An isoleucine on one helix of the target lies in the middle of the site, with a methionine and a lysine a turn further along. The target is a globin from Actinomycetota, and the binder is a nanobody.

Target sequence: MKQPSENQESAPGSLHELVGNQWFVDLVERFYQGIESDPLLRPMYPEDLTDSKKWLTLFLQQYWGGQHKYQELRGHPQLRMRHMPFEISSAESIAWMKHMTFAVKQGELPLEIEENVLEYFAKTAEHMINKNETGLIL

Starting nanobody: EVQLVESGGGLVQAGGSLRLFCAASGFTFSDDFMAWLRQAPGKRREWVALISDSGTKFYADSVKDRFTISRDNAKNTVSLQMNSLKPEDTAIYFCARVDVRNQFLWGQGTQVTVSS

Co-folded model of the target and the binder:
């Protein structure tokens, strides 16, 4: 078993400290598996999803306290739907949130942390609609 | 045939409460995300609350801590408890079902009017 904590148990300062880089890779893979089979969302993404997965993974790793590779490669991070030529409606936002909810719940987080992560994604999904922006969230 | 019918709308004073109901028929309720959305005059339809198949709840910032979504799988219903209502909550409220393949079904809506 692992761990005792050392002589001091402190919560991780970030989700990234708690789960590490691979957790985000796995999250994004599960999320995109949902996107691939979704007739509403799939047309909004490029035919090859390799870059979409890469950038979303790097963004989430940085946002939750990891290395700043996303910002170094793409500038100041903002989670949006990238490369989408279409206006985002409530239907797309809900579908996006449903796929992300499934992906997060398979990640075996402690309940309180899972709720915080899901709340972030729910705000993101709401932001896509209420701002009426043309950006694409990968 | 899959159908959603909303009810419970009406006129209420600011600060008041209403409870909306959504009855679903023609599908297995327990596997689906359910949602409440609203559309104010001249505005786009926006979701205000979601509830997952496992009962996890999500709320738009504008309604958080005032609205509560609930589901009753045995009765095939979803409800929205709306407290501390404000005039800006005035809208047509729609129930929506999102199945496992993300196919959407919308109800006809129920009007909520909040007077100041």
């Amino acid at each position: 078993m692992k761990q005792p904590s050392e002589n001091q148990e402190s919560a991780p300062g970030s989700l990234h400290e708690l789960v590490g880089n691979q957790w985000f890779v796995d999250l994004v893979e599960r999320f995109y598996q949902g996107i691939e089979s979704d007739p509403l969302l799939r047309p909004m993404y490029p035919e090859d999803l390799t870059d979409s997965k890469k950038w979303l993974t790097l963004f989430l790793q940085q946002y939750w306290g990891g290395q700043h590779k996303y910002q170094e490669l793409r500038g100041h991070p903002q989670l949006r739907m990238r490369h989408m030529p279409f206006e985002i409606s409530s239907a797309e936002s809900i579908a996006w949130m449903k796929h992300m909810t499934f992906a997060v719940k398979q990640g075996e987080l402690p309940l309180e942390i899972e709720e915080n992560v899901l709340e972030y994604f729910a705000k993101t999904a709401e932001h896509m609609i209420n701002k009426n922006e043309t950006g694409l969230i990968l | 045939e899959v159908q959603l019918v909303e009810s419970g709308g009406g006129l209420v004073q600011a600060g008041g409460s209403l409870r909306l109901f959504c009855a679903a028929s023609g599908f297995t309720f327990s596997d689906d995300f359910m949602a409440w959305l609203r559309q104010a005059p001249g505005k786009r339809r926006e979701w205000v609350a979601l509830i997952s198949d496992s009962g996890t709840k999500f709320y738009a910032d504008s309604v958080k801590d005032r609205f509560t979504i609930s589901r009753d799988n045995a009765k095939n219903t979803v409800s929205l408890q709306m407290n501390s209502l404000k005039p800006e909550d005035t809208a047509i409220y729609f129930c929506a079902r999102v199945d496992v393949r993300n196919q959407f079904l919308w109800g006809q809506g129920t009007q909520v009017t909040v007077s100041s």

Every complex here is a model, and every binding outcome is a prediction drawn from those models, not a measurement. Residues are numbered sequentially along each chain, not by an antibody scheme.

That isoleucine is the target's I94. At the start, the nanobody surrounds it with framework residues L37 and W47, L50 from the CDR2 loop and F104 from CDR3. Each trial edits the template, meaning the best nanobody so far, and is compared with it.

What does D31->N do in CDR1? The modelled interaction gets stronger. The edit removes a negative charge, but neither side chain has a lasting contact with the target. Elsewhere, the binder's W47 loses touch with the target's A122, and its F104 with the target's L40, so the contacts do not explain the gain. N31 joins the template.

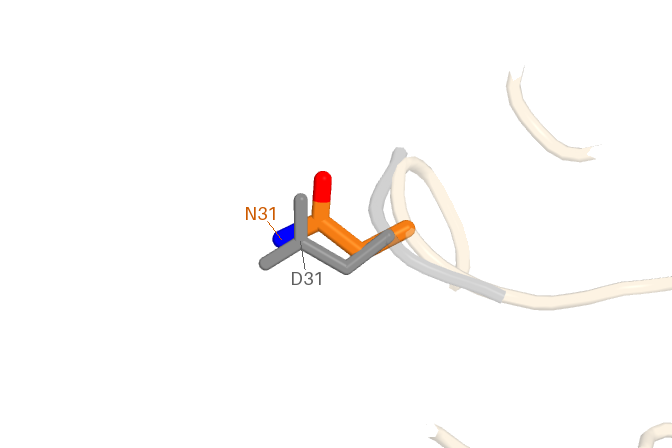
D31->N is shown with the old side chain gray and the new one orange; target residues, blue in these close-ups, are too distant to be drawn here. These views use one predicted model apiece and draw its polar contacts as dashes; the text goes by what most predictions agree on, which may be fewer bonds.

How does the nanobody fare with S54->G in CDR2 plus D99->R and F104->W in CDR3? It is a far poorer predicted binder, with no reliable placement on the target. In the template, S54 grazes the target's K105, D99 makes a backbone hydrogen bond with its K98, and F104 rests against its A91 and I94. A positive charge near a lysine or a larger ring could be responsible, but the edits cannot be separated.

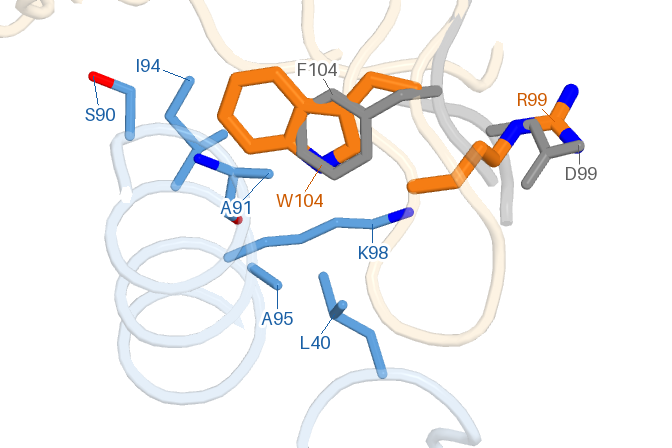
F104->W and D99->R, with the variant laid onto the template's pose, appear beside target L40, A91, I94, A95 and K98.

What follows from F58->G in CDR2 together with R101->S and F104->Y in CDR3? The set is computed to be highly unfavorable, and the binding mode becomes uncertain. Glycine removes a ring that covers the target's M97, L118 and A122, while tyrosine adds a hydroxyl to the ring beside its A91 and I94. R101 only brushes the target's P39. This trial alone cannot assign the blame.

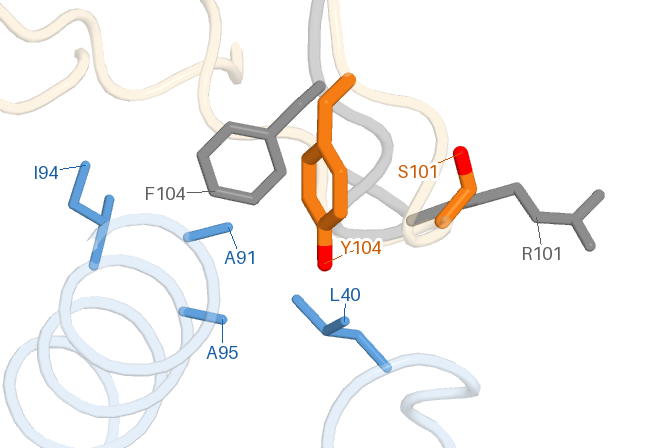
F104->Y and R101->S, with the variant laid onto the template's pose, are shown with target L40, A91, I94 and A95.

Does S30->I in CDR1 make a difference? Predicted binding is essentially unchanged. Neither the small polar serine nor the greasy isoleucine engages the target, so the extra hydrophobic surface presumably has nothing to cover. The template keeps S30.

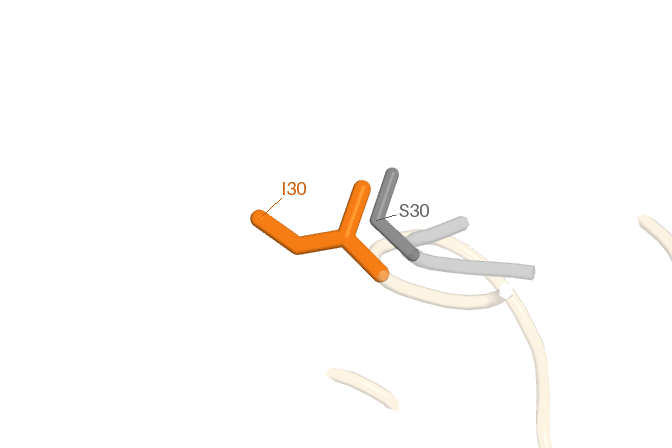
S30->I is shown with no target residue near enough to draw.

What happens with F104->D in CDR3? The edit is predicted to destabilize the complex severely, leaving no dependable pose. Phenylalanine offers a broad nonpolar face to the target's A91 and I94. Aspartate is short and charged, and burying it against side chains that cannot replace its bonds to water is probably costly.

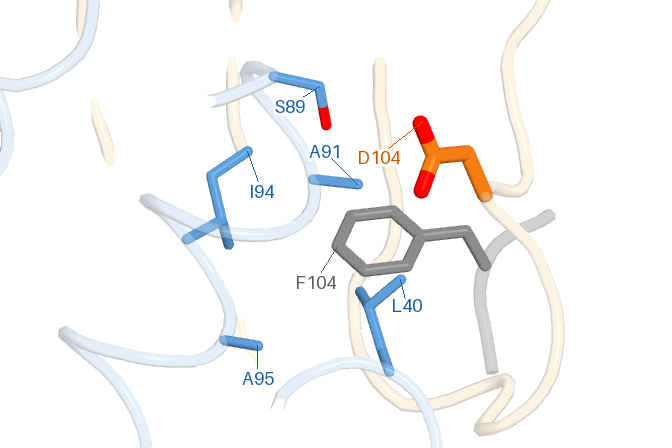
F104->D is shown among target L40, S89, A91, I94 and A95.

How do A35->L in CDR1, F58->W in CDR2 and N102->I in CDR3 work together? This variant is expected to be a much weaker binder, and its position on the target is unresolved. A35 lies at the edge of contact with the target's I94 and F58 lies on its M97, L118 and A122, so larger residues may crowd either spot. Isoleucine also lacks the amide of N102, which hydrogen-bonds to the target's D38, K98 and H99. Any of these could contribute.

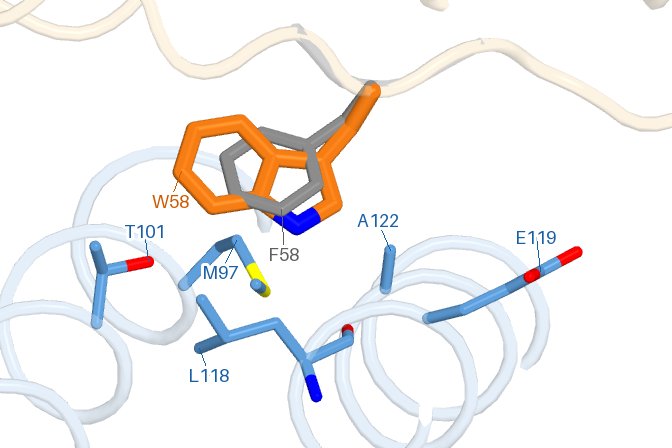
F58->W, with the variant laid onto the template's pose, is shown near target M97, T101, L118, E119 and A122.

What comes of F33->Q in CDR1? The modelled interaction gets much weaker, and no convincing complex emerges. The F33 ring lies against the target's K98 and T101. Lysine has a long hydrocarbon stem beneath its charge and threonine has a methyl group, which likely suit a flat ring better than a flexible, polar glutamine.

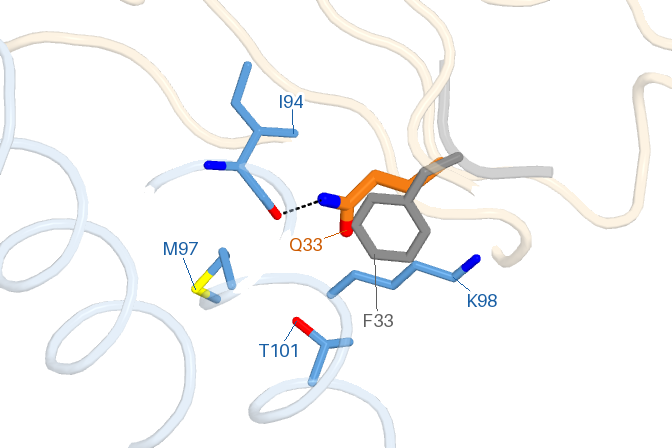
F33->Q is shown with target I94, M97, K98 and T101.

What is the effect of T56->S and Y59->T in CDR2 along with N102->D in CDR3? Together they are computed to be very unfavorable, with no trustworthy pose. T56 hydrogen-bonds to the target's K105, and Y59 skims its E126. Aspartate at 102 would bring a negative charge beside the target's D38, where asparagine makes a hydrogen bond. Repulsion is plausible, though that edit is not isolated.

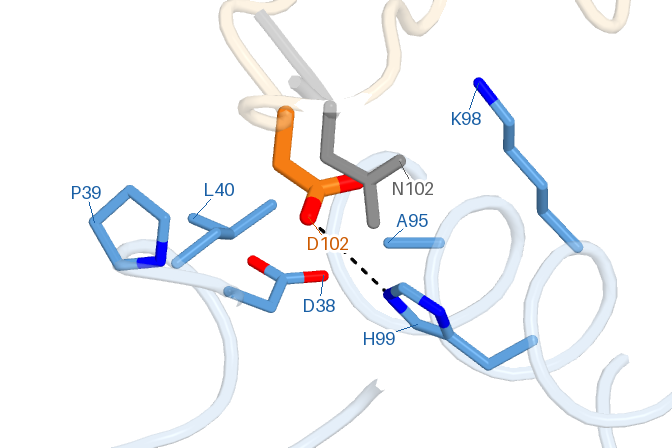
N102->D is shown near target D38, P39, L40, A95, K98 and H99.

How does F33->M play out in CDR1? The result is a much poorer predicted binder. Methionine still lies against the target's K98 but loses the contact that phenylalanine makes with its T101. Taken with the glutamine result, this suggests that the ring's breadth and rigidity matter as well as its nonpolar character.

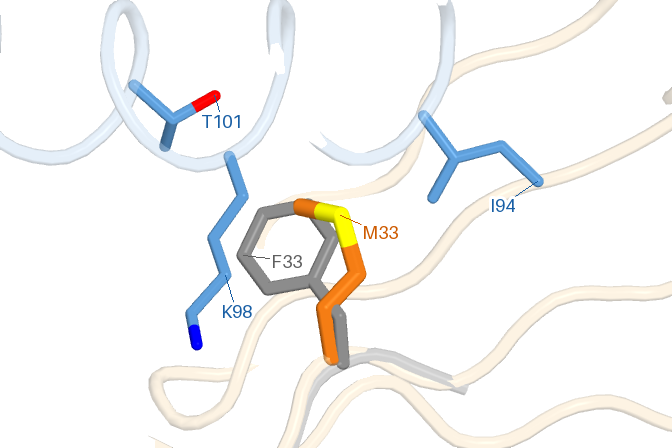
F33->M is shown beside target I94, K98 and T101.

What does F104->I do in CDR3? It is predicted to destabilize the complex greatly, and the nanobody cannot be placed with confidence. Isoleucine is hydrophobic, but it is shorter and branches near the backbone. It probably cannot reproduce the way phenylalanine fits over the target's A91 and I94.

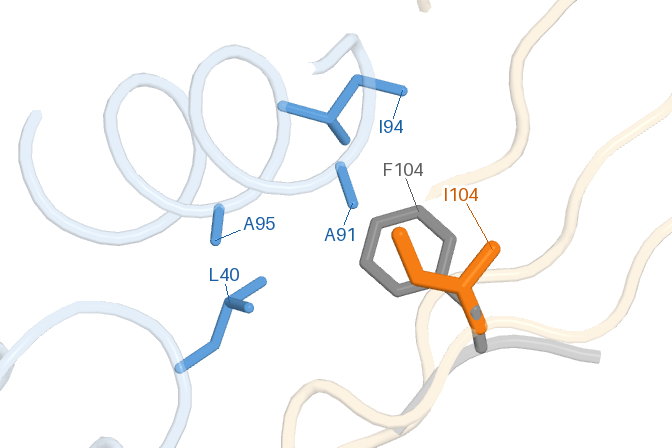
F104->I is shown with target L40, A91, I94 and A95.

And F104->Y on its own? The modelled interaction again gets far weaker, with no settled pose. The ring that meets the target's A91 and I94 is retained, so the added hydroxyl may lack room or a bonding partner. This edit would be enough to account for the earlier loss alongside F58->G and R101->S, though it does not clear those two.

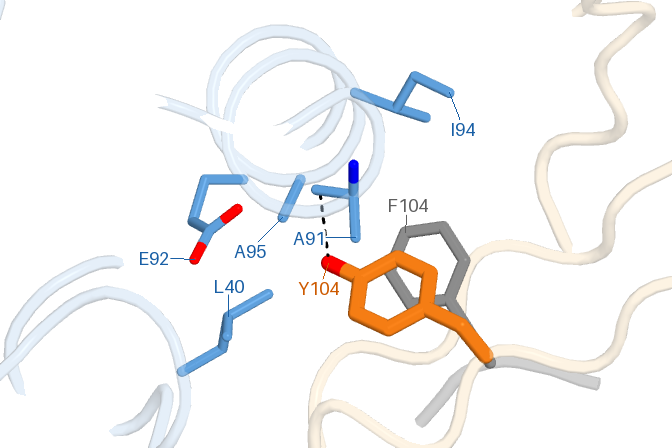
F104->Y is shown among target L40, A91, E92, I94 and A95.

What happens when CDR2 receives D53->E? The nanobody is expected to be a much stronger binder. Glutamate keeps the charge and adds one methylene, and neither residue holds a contact with the target. Elsewhere, the binder's F33 gains contact with the target's I94, its V98 with the target's K98, and its F104 with the target's A95. Meanwhile, the binder's N102 gives up hydrogen bonds to the target's D38 and H99. Closer nonpolar packing may explain the gain, though how the edit brings it about is unclear. E53 is carried forward.

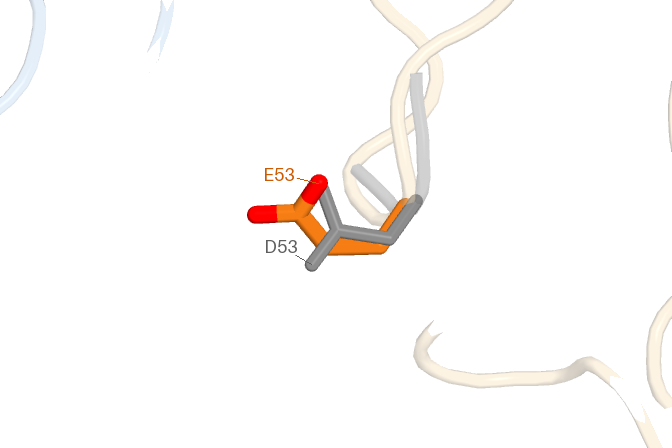
D53->E is shown with no target residue within drawing range.

How does L50->K in CDR2 fare? It is computed to be strongly unfavorable, and the model finds no reliable docking. Leucine nestles against the target's I94 and M97, both hydrophobic. Lysine would probably have to bury its charge there with no acidic partner.

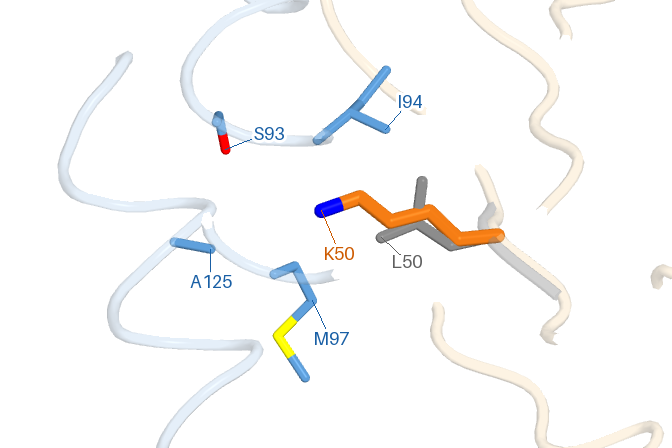
L50->K, with the variant laid onto the template's pose, is shown near target S93, I94, M97 and A125.

What results from F33->I in CDR1? This is a far poorer predicted binder, with an uncertain pose. In the current template, the ring spans the target's I94, M97, K98 and T101. Glutamine, methionine and isoleucine differ in polarity and shape but all lack an aromatic face, which seems to be what this spot needs.

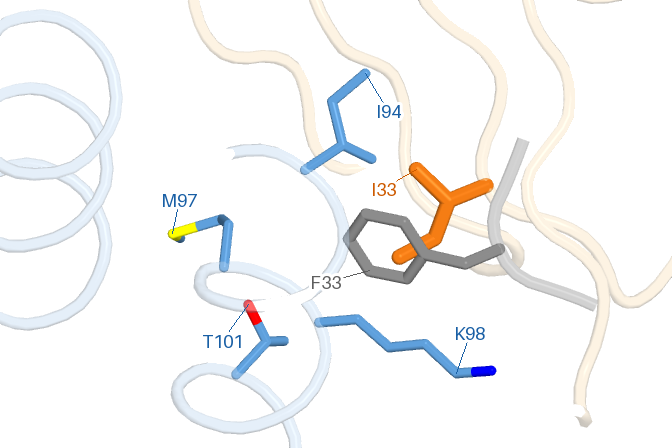
F33->I is shown against target I94, M97, K98 and T101.

What do F29->I in CDR1, S54->F in CDR2 and R101->N in CDR3 do as a group? They are predicted to stabilize the complex. Positions 29 and 101 make no persistent contact before or after. At 54, serine only grazes the target's K105, whereas phenylalanine lies against both that lysine and the target's F102. The added packing is a reasonable explanation, but no variant tests it alone. All three edits enter the template.

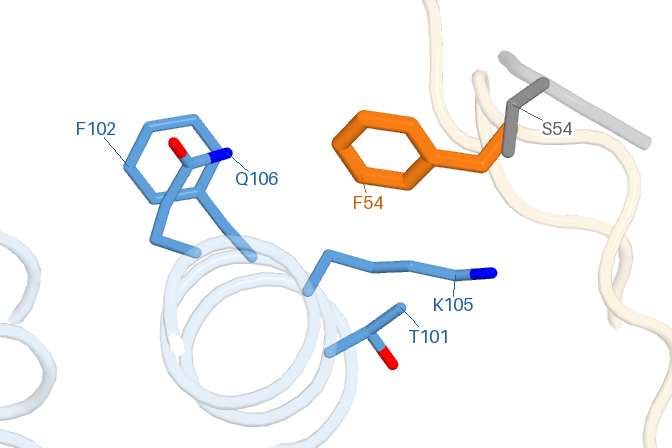
S54->F is shown with target T101, F102, K105 and Q106.

What is the consequence of D99->Q in CDR3? The modelled interaction gets much weaker. Both side chains make only glancing contact with the target's K98, but the binder's N102 now loses its hydrogen bond to that lysine. The negative charge of D99 may help hold the lysine in place, which would also fit the earlier result for the variant containing D99->R.

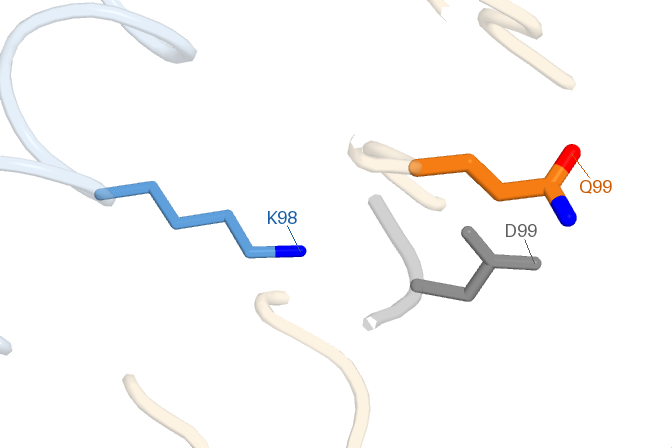
D99->Q is shown next to target K98.

What does F58->G in CDR2 do by itself? The variant is expected to be a far weaker binder. The ring's contacts with the target's M97, L118 and A122 vanish, and the binder's L50 also comes away from the target's I94. Framework contacts shift too: R44 trades packing against the target's E87 for a hydrogen bond to the backbone of its I129, and W47 exchanges a backbone bond to the target's S90 for contact with its A122. These rearrangements apparently cannot make up for the uncovered hydrophobic patch.

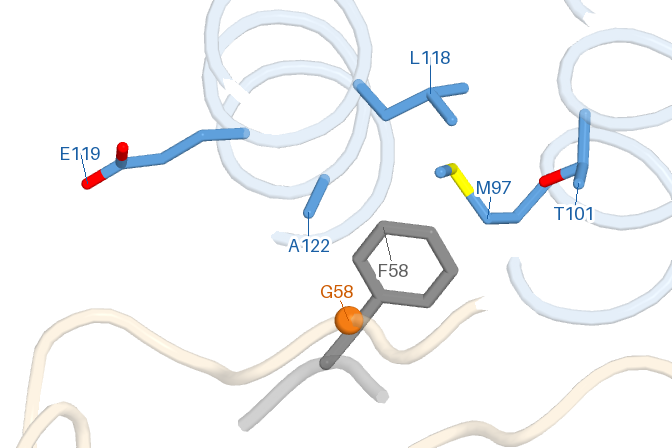
F58->G is shown with target M97, T101, L118, E119 and A122.

How do S52->G and Y59->W in CDR2 combine with F104->R in CDR3? They are computed to be highly unfavorable, and the nanobody adopts a different pose. Position 104 leaves the target's L40, A91, I94 and A95, and the arginine instead forms salt bridges with its E115 and E119 and a hydrogen bond with its N116. Position 59 moves from skimming the target's E126 to resting on its I94, while the faint contact at 52 moves from the target's T101 to its E126. No single edit can be blamed, but the new charge pairs do not appear to compensate for the original fit.

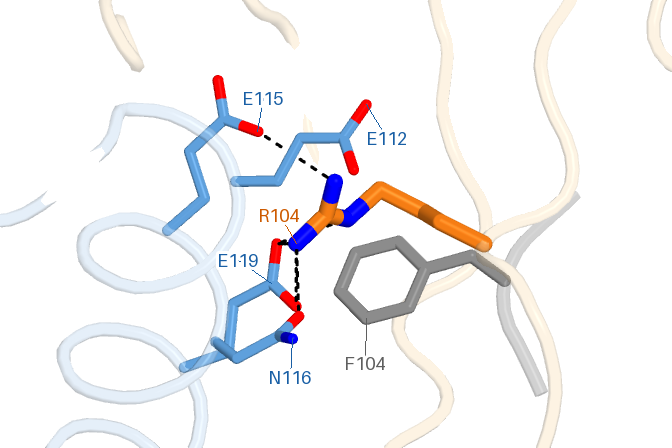
F104->R, with the old binder laid onto the new pose, is shown near target E112, E115, N116 and E119.

The best design overall carries F29->I, D31->N, D53->E, S54->F and R101->N. It is a far better predicted binder than the starting nanobody, and its interface is modelled with confidence.

Final nanobody: EVQLVESGGGLVQAGGSLRLFCAASGFTISNDFMAWLRQAPGKRREWVALISEFGTKFYADSVKDRFTISRDNAKNTVSLQMNSLKPEDTAIYFCARVDVNNQFLWGQGTQVTVSS

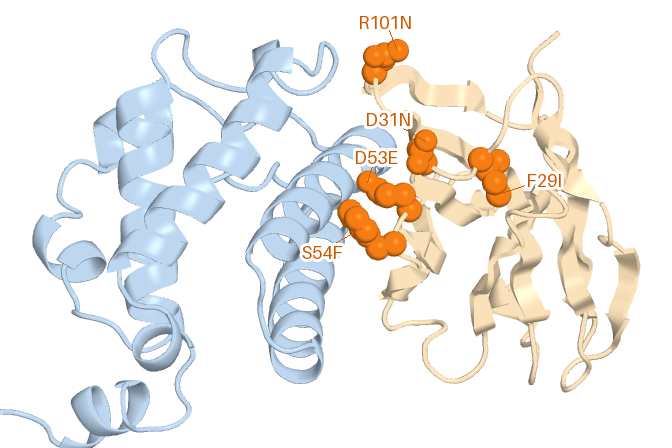
The whole final complex shows the target in pale blue, the binder in pale orange and the side chains that differ from the start as orange spheres.

For this target, the predictions favor closely fitted nonpolar cover over I94 and its neighbors. The binder's F33 lies on the target's I94, M97 and K98, its F58 on M97, L118 and A122, and its F104 on L40, A91, I94 and A95. Phenylalanine is preferred over everything tried at these positions, even tyrosine at 104. The binder's L50 is best left hydrophobic, alongside A35, L37 and W47 around the target's I94. A further ring at 54 reaches the target's F102 and K105, although its benefit is seen only together with other edits.

Around this core, the models favor keeping the binder's D99 and N102 near the target's K98, and they prefer N31 and E53 despite the lack of direct contact. Salt bridges from the binder's R44 to the target's E87 and from its K64 to the target's E119 persist in the best design but are untested. The predictions argue against putting charge into the nonpolar core, removing or reshaping the rings at 33, 58 and 104, and giving up the acid at 99.